The target is a ClpA/ClpB-like protein from Actinomycetota, possibly a single domain of it.

Target sequence: MFERFTDRARRVVVLAQEQARQMNHNYIGTEHILLGLIAEGEGIAAQVLHDLEIELTAMRADVEQIIGRGKQEPAGYIPFTPRAKKVLEMSHMEAVQLGHSYIGTEHVLLGLVIEHEGVGAQVLERRGAALEDLRARILARLGQRPTVSDEAAGPAQAVIHSLEEENRLLRKEIDRLRRILAYPPLDGQLSDRRLPGESGHE

Starting nanobody, numbered sequentially along the chain: QVQLQESGGGLVQPGGSLRLSCIASGRTFSLQDMGWFRQVPGKERTFVSGILLGSDYTYYVNSVKGRFTISRDRAKNTVYLQMNSLKPEDTAVYYCAAAEELFDFDYWGQGTQVTVSS

Backbone model:
Amino acid sequence: MFERFTDRARRVVVLAQEQARQMNHNYIGTEHILLGLIAEGEGIAAQVLHDLEIELTAMRADVEQIIGRGKQEPAGYIPFTPRAKKVLEMSHMEAVQLGHSYIGTEHVLLGLVIEHEGVGAQVLERRGAALEDLRARILARLGQRPTVSDEAAGPAQAVIHSLEEENRLLRKEIDRLRRILAYPPLDGQLSDRRLPGESGHE
Amino acid sequence: QVQLQESGGGLVQPGGSLRLSCIASGRTFSLQDMGWFRQVPGKERTFVSGILLGSDYTYYVNSVKGRFTISRDRAKNTVYLQMNSLKPEDTAVYYCAAAEELFDFDYWGQGTQVTVSS
């Protein structure tokens, strides 16, 4: 799910978990993803939200008013809600539609707004942040050669990181396919089998 | 494949300090995240701290914030957990963990015992 995320977008996901933990929630909802975007503070999504005067303290208060706090801090990892997973999937689709090989904070914000039914989108709308305005602001900043490359050294390191992520994914897929081709499913065990002669006799 | 080797556990008095190390070897280029978990006998393994390997961004469970510090030496493929102001409730087996996808920890060390008692 996160293999094409930039370092900054991954930081947003970690911040979303931290926000859920601070509120004693045992789930990561769209509201926590929004709080993570604001808390990250430096990416294109954070810049857009800041231009709209959306501040972390005020937004946490709005979120707490709607969903409350839990009773105790979760002990382990905190799972995403189905709606939050849908936001992350829509973030991937937005990156593809824009011709990007990476998923940045801007794509996560677009995914949140396009999903539009979760608490995160509702709180944004209460603050007067219309989807089309947010999308236009994001696209304008992307056209303005963004100050965020997700790396300190600028766009070249962001591209290098994205290529390293794609390389990792491709290697995992090659290893998976090699196992399938090396061992045919004769008795229901795929991982330890290979096809006679189809492995290329390696 | 990624292999994790922990070290640095032991017995320490309350208020004391201890530093855990975790050396990663193998296909470490593919790792996105590393962290520390702990387990008290008879209870579920719980998260302690993590570090994003791309940016060195660190994160912690609330009970260890301000006392524990996770850090990394990129040249040695080593992650550290500096544990200060240790309390008896920190007594556990500490596990290093690594993930190729964020939060999906597939690689684990053997565990190292940390005991805090007077």

All structures and effects reported here come from computational prediction rather than measurement.

## Mutant 1: positions 27 and 102

Arg27→Gln + Leu102→Ile is predicted to render the binder less potent than the starting design, which remains the template for further replacements. In that template, Arg27 of CDR1 forms a salt bridge with target Asp175, and Leu102 of CDR3 packs against target Phe2, Arg10, Val13 and Val14. Glutamine removes a charge and isoleucine branches closer to the backbone. Either could matter, but the mutant cannot be placed reliably on the target.

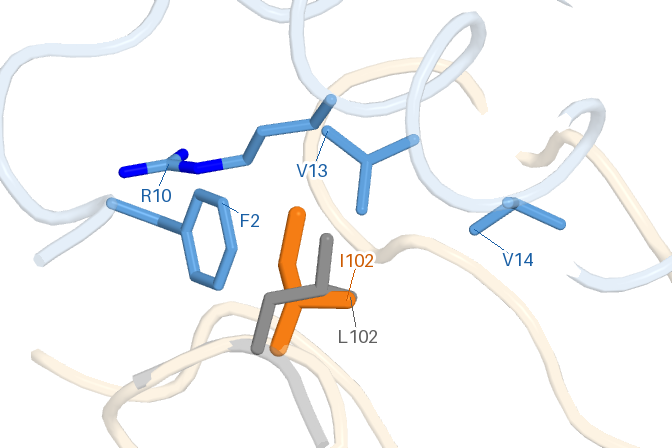
Leu102→Ile, overlaid on the template's pose near target Phe2, Arg10, Val13 and Val14, with the old side chain gray, the new one orange and target residues blue. Dashes in these pictures mark polar contacts in a single prediction; the text counts only contacts that most of the models share.

## Mutant 2: positions 52 and 57

The predicted affinity of the Leu52→Ile + Tyr57→Phe mutant comes out behind the template's. Both CDR2 residues ordinarily rest on target Val14, with Leu52 also reaching Arg10 and Tyr57 reaching Arg11. Altered branching or the missing hydroxyl may disturb this fit, though no dependable model of the complex emerges.

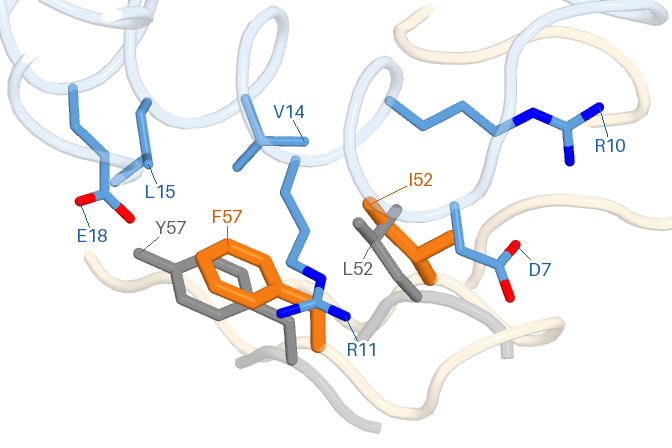
Leu52→Ile + Tyr57→Phe beside target Arg10, Arg11 and Val14.

## Mutant 3: position 59

Tyr59→Gln is expected to weaken the complex. In the template, this CDR2 tyrosine lies against target Val14 and Glu18. The mutant's binding geometry is uncertain, but a flexible amide plausibly covers this helical surface less well than a broad ring.

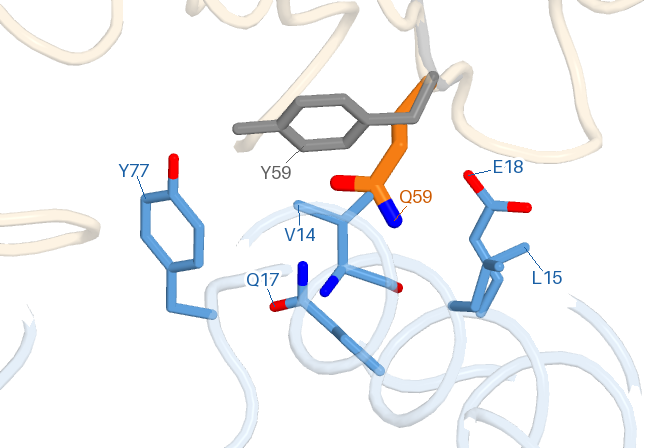
Tyr59→Gln, overlaid on the template's pose near target Val14 and Glu18.

## Mutant 4: positions 54 and 100

Gly54→Asn + Glu100→Gln lowers the binder's predicted potency. Gly54 in CDR2 only grazes target Asp7, as Glu100 in CDR3 does target Lys172. Such marginal contacts do not explain the decline, and the mutant has no reliable placement to inspect.

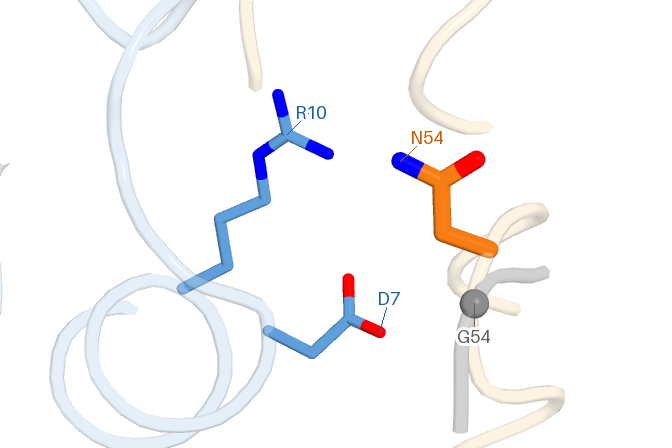
Gly54→Asn near target Asp7 and Arg10.

## Mutant 5: positions 52 and 100

Set against the template, Leu52→Ala + Glu100→Arg falls behind in computed affinity. Alanine removes most of a side chain that packs on target Arg10 and Val14, while arginine reverses a charge near target Lys172. Both are possible causes, and the model does not settle on a convincing complex.

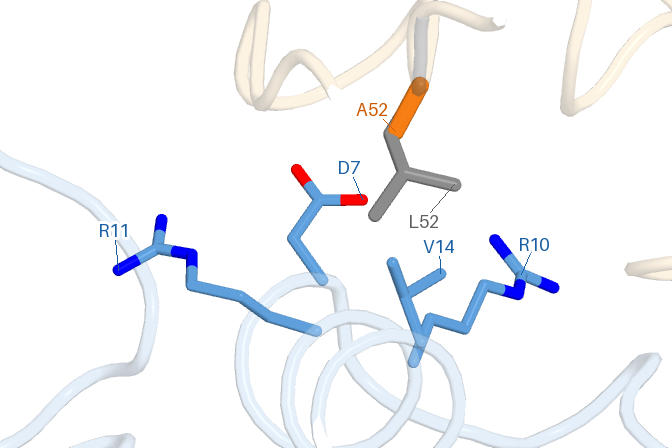
Leu52→Ala, overlaid on the template's pose near target Arg10 and Val14.

## Mutant 6: position 55

Ser55→Asp is expected to strengthen the complex greatly, and this mutant becomes the template. The CDR2 aspartate keeps the serine's contact with target Asp7 and adds a salt bridge to target Arg11. That charge pairing appears to outweigh the loss of a hydrogen bond between binder Gln32 and target Arg10.

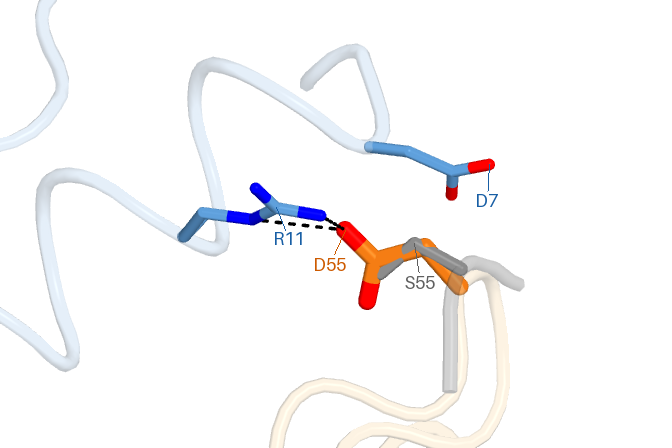
Ser55→Asp with target Asp7 and Arg11.

## Mutant 7: position 52

Leu52→Ala, now alone, is predicted to render the binder far less potent. Leucine spans target Arg10, Arg11 and Val14, whereas alanine scarcely reaches Val14. The binder shifts and its Gln32 leaves Arg10, while its Phe47 and Phe103 pick up target Arg21 and Ile28, respectively. These gains apparently cannot replace the leucine's packing against the valine and the arginines' aliphatic stems.

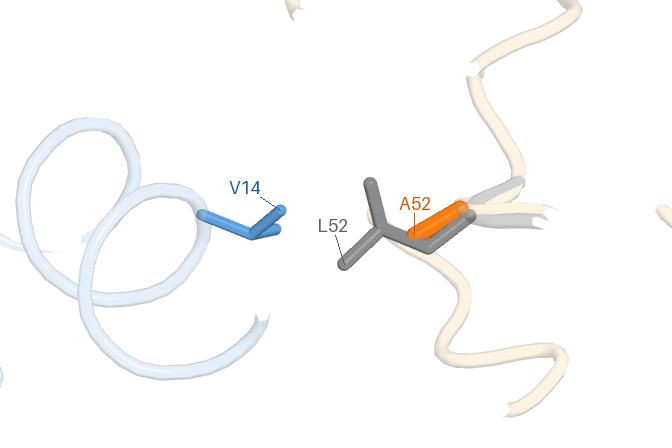
Leu52→Ala beside target Val14, with the template overlaid on the new pose.

## Mutant 8: position 106

The modelled affinity of the Asp106→Arg mutant comes out about even with that of the template, which is retained. Although the binder moves, neither residue at this CDR3 position makes a persistent target contact, which probably explains why charge reversal is tolerated.

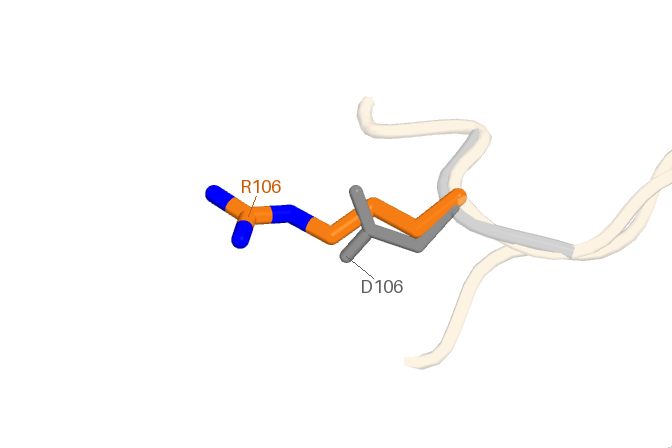
Asp106→Arg, with the template overlaid on the new pose and no target residue close enough to draw.

## Mutant 9: positions 30 and 103

Ser30→Arg + Phe103→Ile is expected to strengthen the complex, and both replacements are carried forward. In CDR1, Arg30 forms a salt bridge with target Glu3, where serine had no stable partner. In CDR3, Ile103 retains the phenylalanine's contacts with target Val13, Gln17 and Phe80 but releases Val14.

As the binder repositions, its Asp104 meets target Tyr77 and its Asp55 sits near the like-charged target Asp7. Binder Gln32 loses its packing on Arg10, and Tyr57 and Tyr59 lose their contacts with target Glu18. The new bridge or the smaller hydrophobic side chain could account for the gain; the two are not tested separately.

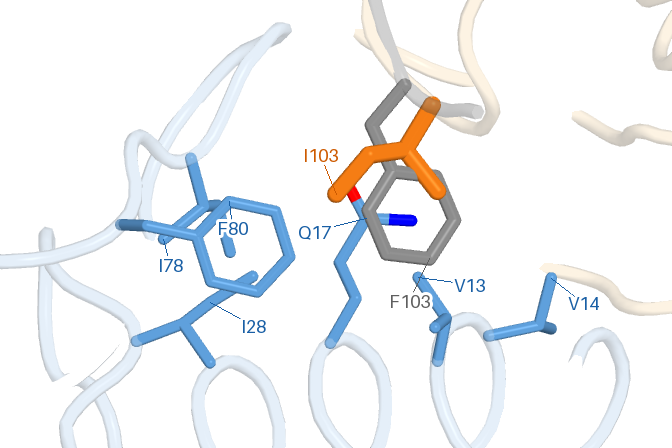
Phe103→Ile among target Val13, Val14, Gln17 and Phe80, with the preceding template overlaid on the new pose.

## Mutant 10: positions 102 and 103

Leu102→Glu + Ile103→Leu makes the binder much less potent in the prediction. Glu102 gains a salt bridge to target Arg10 but gives up Phe2 and Val13, while Leu103 exchanges target Phe80 for Val14. In the shifted complex, binder Gln32 trades Phe2 for a hydrogen bond to Arg10, Tyr59 regains Glu18, and Asp104 leaves Tyr77. The added charge pair seems a poor return for the hydrophobic packing lost across the two positions.

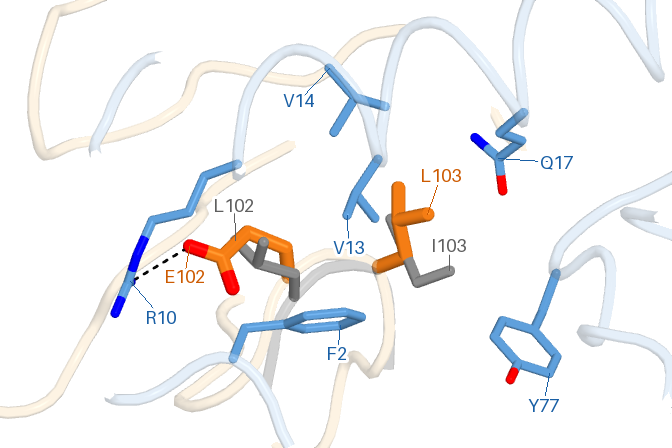
Leu102→Glu + Ile103→Leu near target Phe2, Arg10, Val13 and Val14, with the template overlaid on the new pose.

## Mutant 11: positions 59 and 102

In predicted affinity, Tyr59→Phe + Leu102→Tyr trails the template by a wide margin. One replacement removes a hydroxyl from the ring resting on target Val14; the other puts a bulky ring where leucine fits against target Phe2, Arg10 and Val13. Crowding at position 102 is plausible, but without a trustworthy pose the cause stays open.

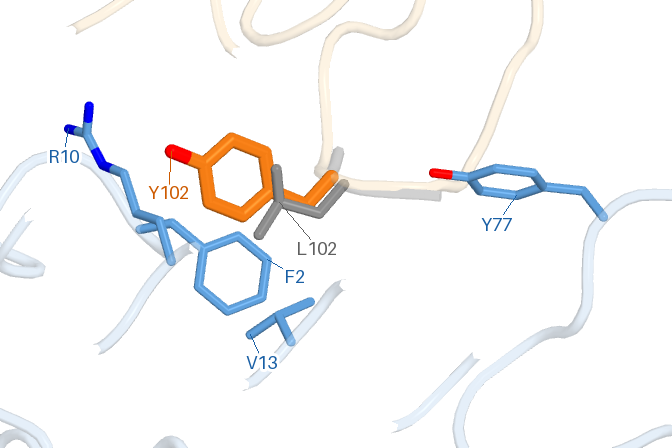
Leu102→Tyr near target Phe2, Arg10, Val13 and Tyr77.

## Mutant 12: position 55

Asp55→Ser is expected to weaken the complex substantially. Serine still touches target Asp7 and avoids the like-charge approach, but it forfeits the salt bridge to Arg11. The binder also moves, breaking the hydrogen bond from its Gln32 to the backbone of target Phe2. This reversal mirrors mutant 6 and suggests that attraction to Arg11 outweighs repulsion from Asp7.

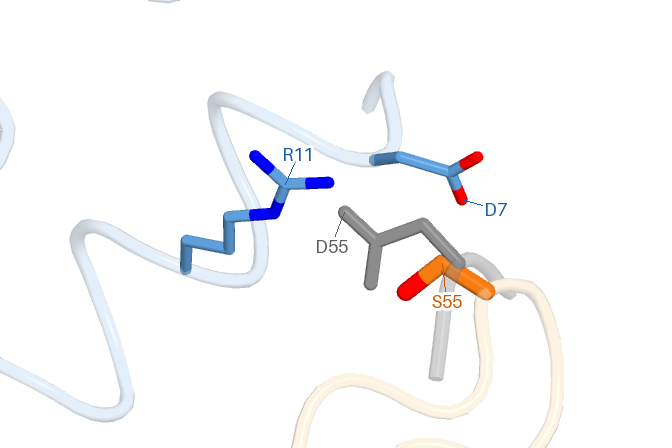
Asp55→Ser with target Asp7 and Arg11.

## Mutant 13: positions 30 and 59

Arg30→Lys + Tyr59→Asp leaves the binder with lower modelled potency. Although still positive, Lys30 does not sustain the bridge to target Glu3. Asp59 keeps contact with target Val14 but brings a negative charge close to Glu18, and the displaced binder loses the Gln32 hydrogen bond to Phe2. Both electrostatic changes may contribute.

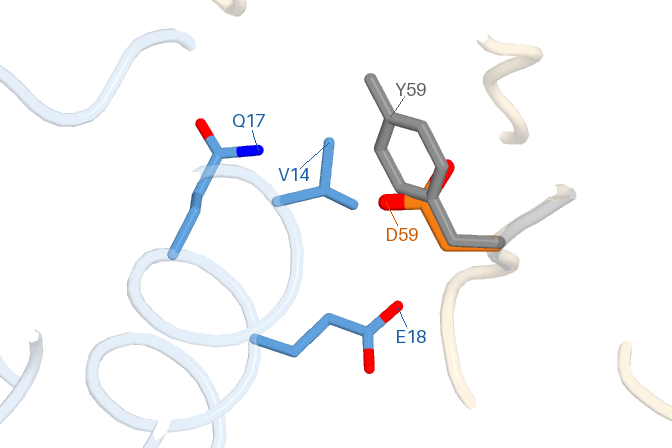
Tyr59→Asp near target Val14, Gln17 and Glu18, with the template overlaid on the new pose.

## Mutant 14: positions 29 and 101

The Phe29→Val + Glu101→Tyr mutant comes out behind the template in computed affinity. CDR1 position 29 has no lasting target contact with either residue. Glu101 in CDR3 hydrogen-bonds to the backbone of target Met1 and forms a salt bridge with Arg168; tyrosine instead packs on target Phe2 and Lys172. The accompanying shift also removes the Gln32 hydrogen bond to Phe2 and separates binder Phe47 from Gly76 and Tyr57 from Val14. Losing the glutamate's polar contacts is a likely cause, though Val29 could act through loop shape.

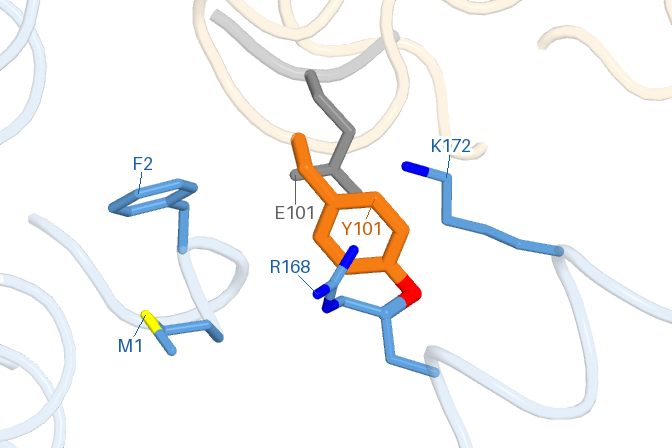
Glu101→Tyr with target Met1, Phe2, Arg168 and Lys172.

## Mutant 15: positions 32 and 33

Gln32→Asn + Asp33→Glu is expected to strengthen the complex, and the pair enters the template. The shorter CDR1 amide hydrogen-bonds to target Arg10 in place of the glutamine's contacts with Phe2. The longer Glu33 just brushes target Val14, where aspartate had no consistent contact. With the binder repositioned, its Tyr59 recovers target Glu18 and its Phe47 leaves Gly76. The Arg10 bond may help, but neither replacement can be credited alone.

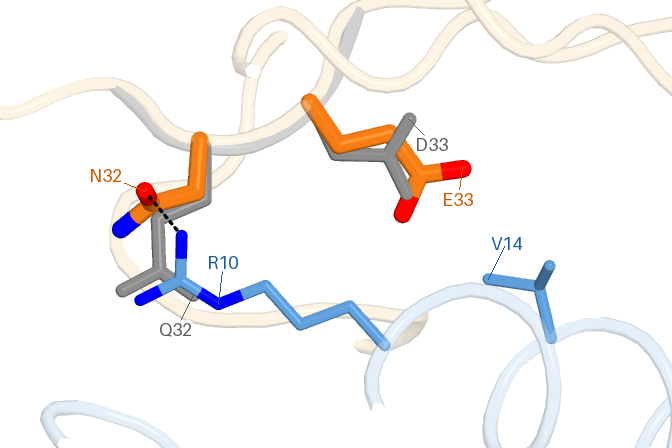
Gln32→Asn + Asp33→Glu beside target Arg10 and Val14, with the preceding template overlaid on the new pose.

## Mutant 16: positions 27 and 101

Arg27→Phe + Glu101→Thr is predicted to render the binder less potent. Position 27 makes no regular target contact in either this template or the mutant. Glu101, however, hydrogen-bonds to the backbone of target Met1 and Phe2, whereas threonine hardly reaches Phe2 in the shifted complex. As in mutant 14, the decline is consistent with a weakened hold on the target's N-terminus.

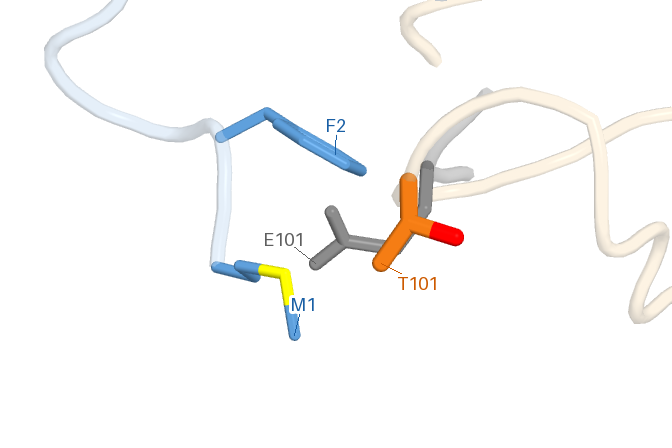
Glu101→Thr beside target Met1 and Phe2.

## Mutant 17: position 55

The predicted affinity of the Asp55→Met mutant falls far below the template's, and no credible pose is found. Methionine offers more packing surface but no charge to pair with target Arg11, which suggests that bulk cannot substitute for the salt bridge.

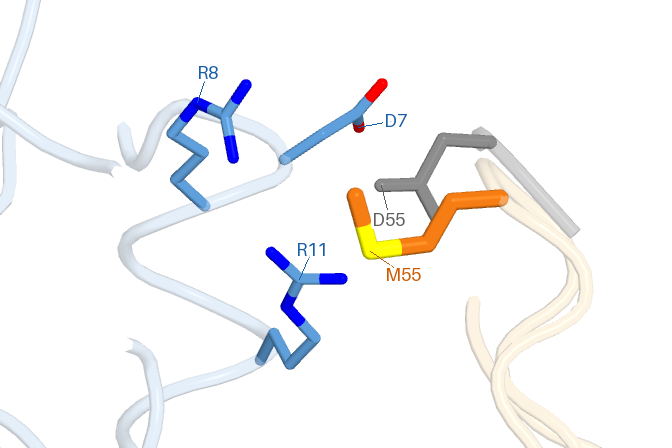
Asp55→Met near target Asp7, Arg8 and Arg11.

## Mutant 18: positions 27 and 55

Arg27→Lys + Asp55→Asn is expected to weaken the complex severely, and the mutant's placement is unresolved. Arg27 has no persistent target partner in the template, so the likelier cause is Asn55, which preserves the aspartate's approximate shape but removes the charge that pairs with target Arg11.

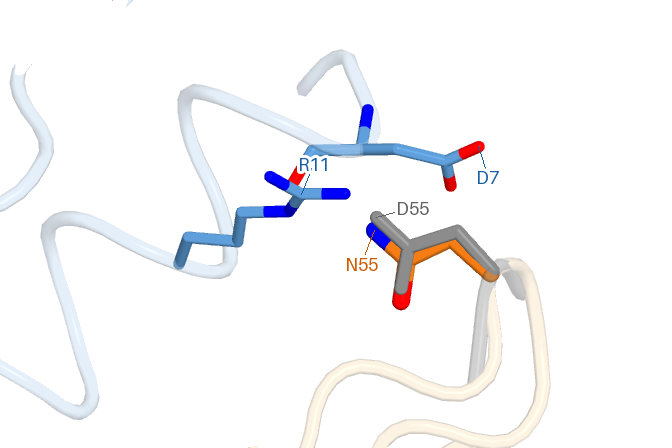
Asp55→Asn, overlaid on the template's pose near target Asp7 and Arg11.

## The resulting design and the target's preferences

The best design overall is mutant 15, which carries Ser30→Arg + Gln32→Asn + Asp33→Glu + Ser55→Asp + Phe103→Ile. It is predicted to bind far better than the starting nanobody, and its interface is modelled with confidence.

Final sequence: QVQLQESGGGLVQPGGSLRLSCIASGRTFRLNEMGWFRQVPGKERTFVSGILLGDDYTYYVNSVKGRFTISRDRAKNTVYLQMNSLKPEDTAVYYCAAAEELIDFDYWGQGTQVTVSS

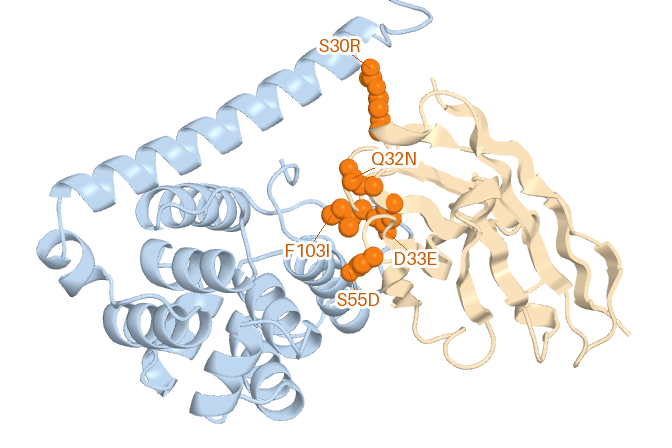
The whole final complex, with the target pale blue, the binder pale orange and side chains that differ from the start as orange spheres.

The predictions favor a binder that covers the target helix running through Arg10, Arg11 and Val14 with both packing and a well-placed negative charge. The clearest preferences, each isolated by single replacements, are aspartate at binder position 55 to pair with Arg11, leucine over alanine at 52, and tyrosine over glutamine at 59, against Val14 and Glu18. Binder Tyr57 extends this surface to target Leu15.

Paired replacements give more tentative support to aliphatic side chains in CDR3, with Leu102 against target Phe2, Arg10 and Val13, and Ile103 against Val14, Gln17, Tyr77 and Phe80. They likewise favor Glu101 for hydrogen bonding to the N-terminal backbone, and Asn32, bonded to target Arg10, together with Glu33. Arg30 accompanies a gain, although its bridge to Glu3 is not among the final contacts. Framework residues Glu44, Thr46 and Phe47 meet target Ala75, with Phe47 also on Arg21, but their requirements are untested.

Above all, the predictions discourage neutralizing position 55 or trimming Leu52 to alanine. With less certainty, they also disfavor a charged or aromatic residue at 102, an acid at 59 beside target Glu18, and the loss of glutamate at 101.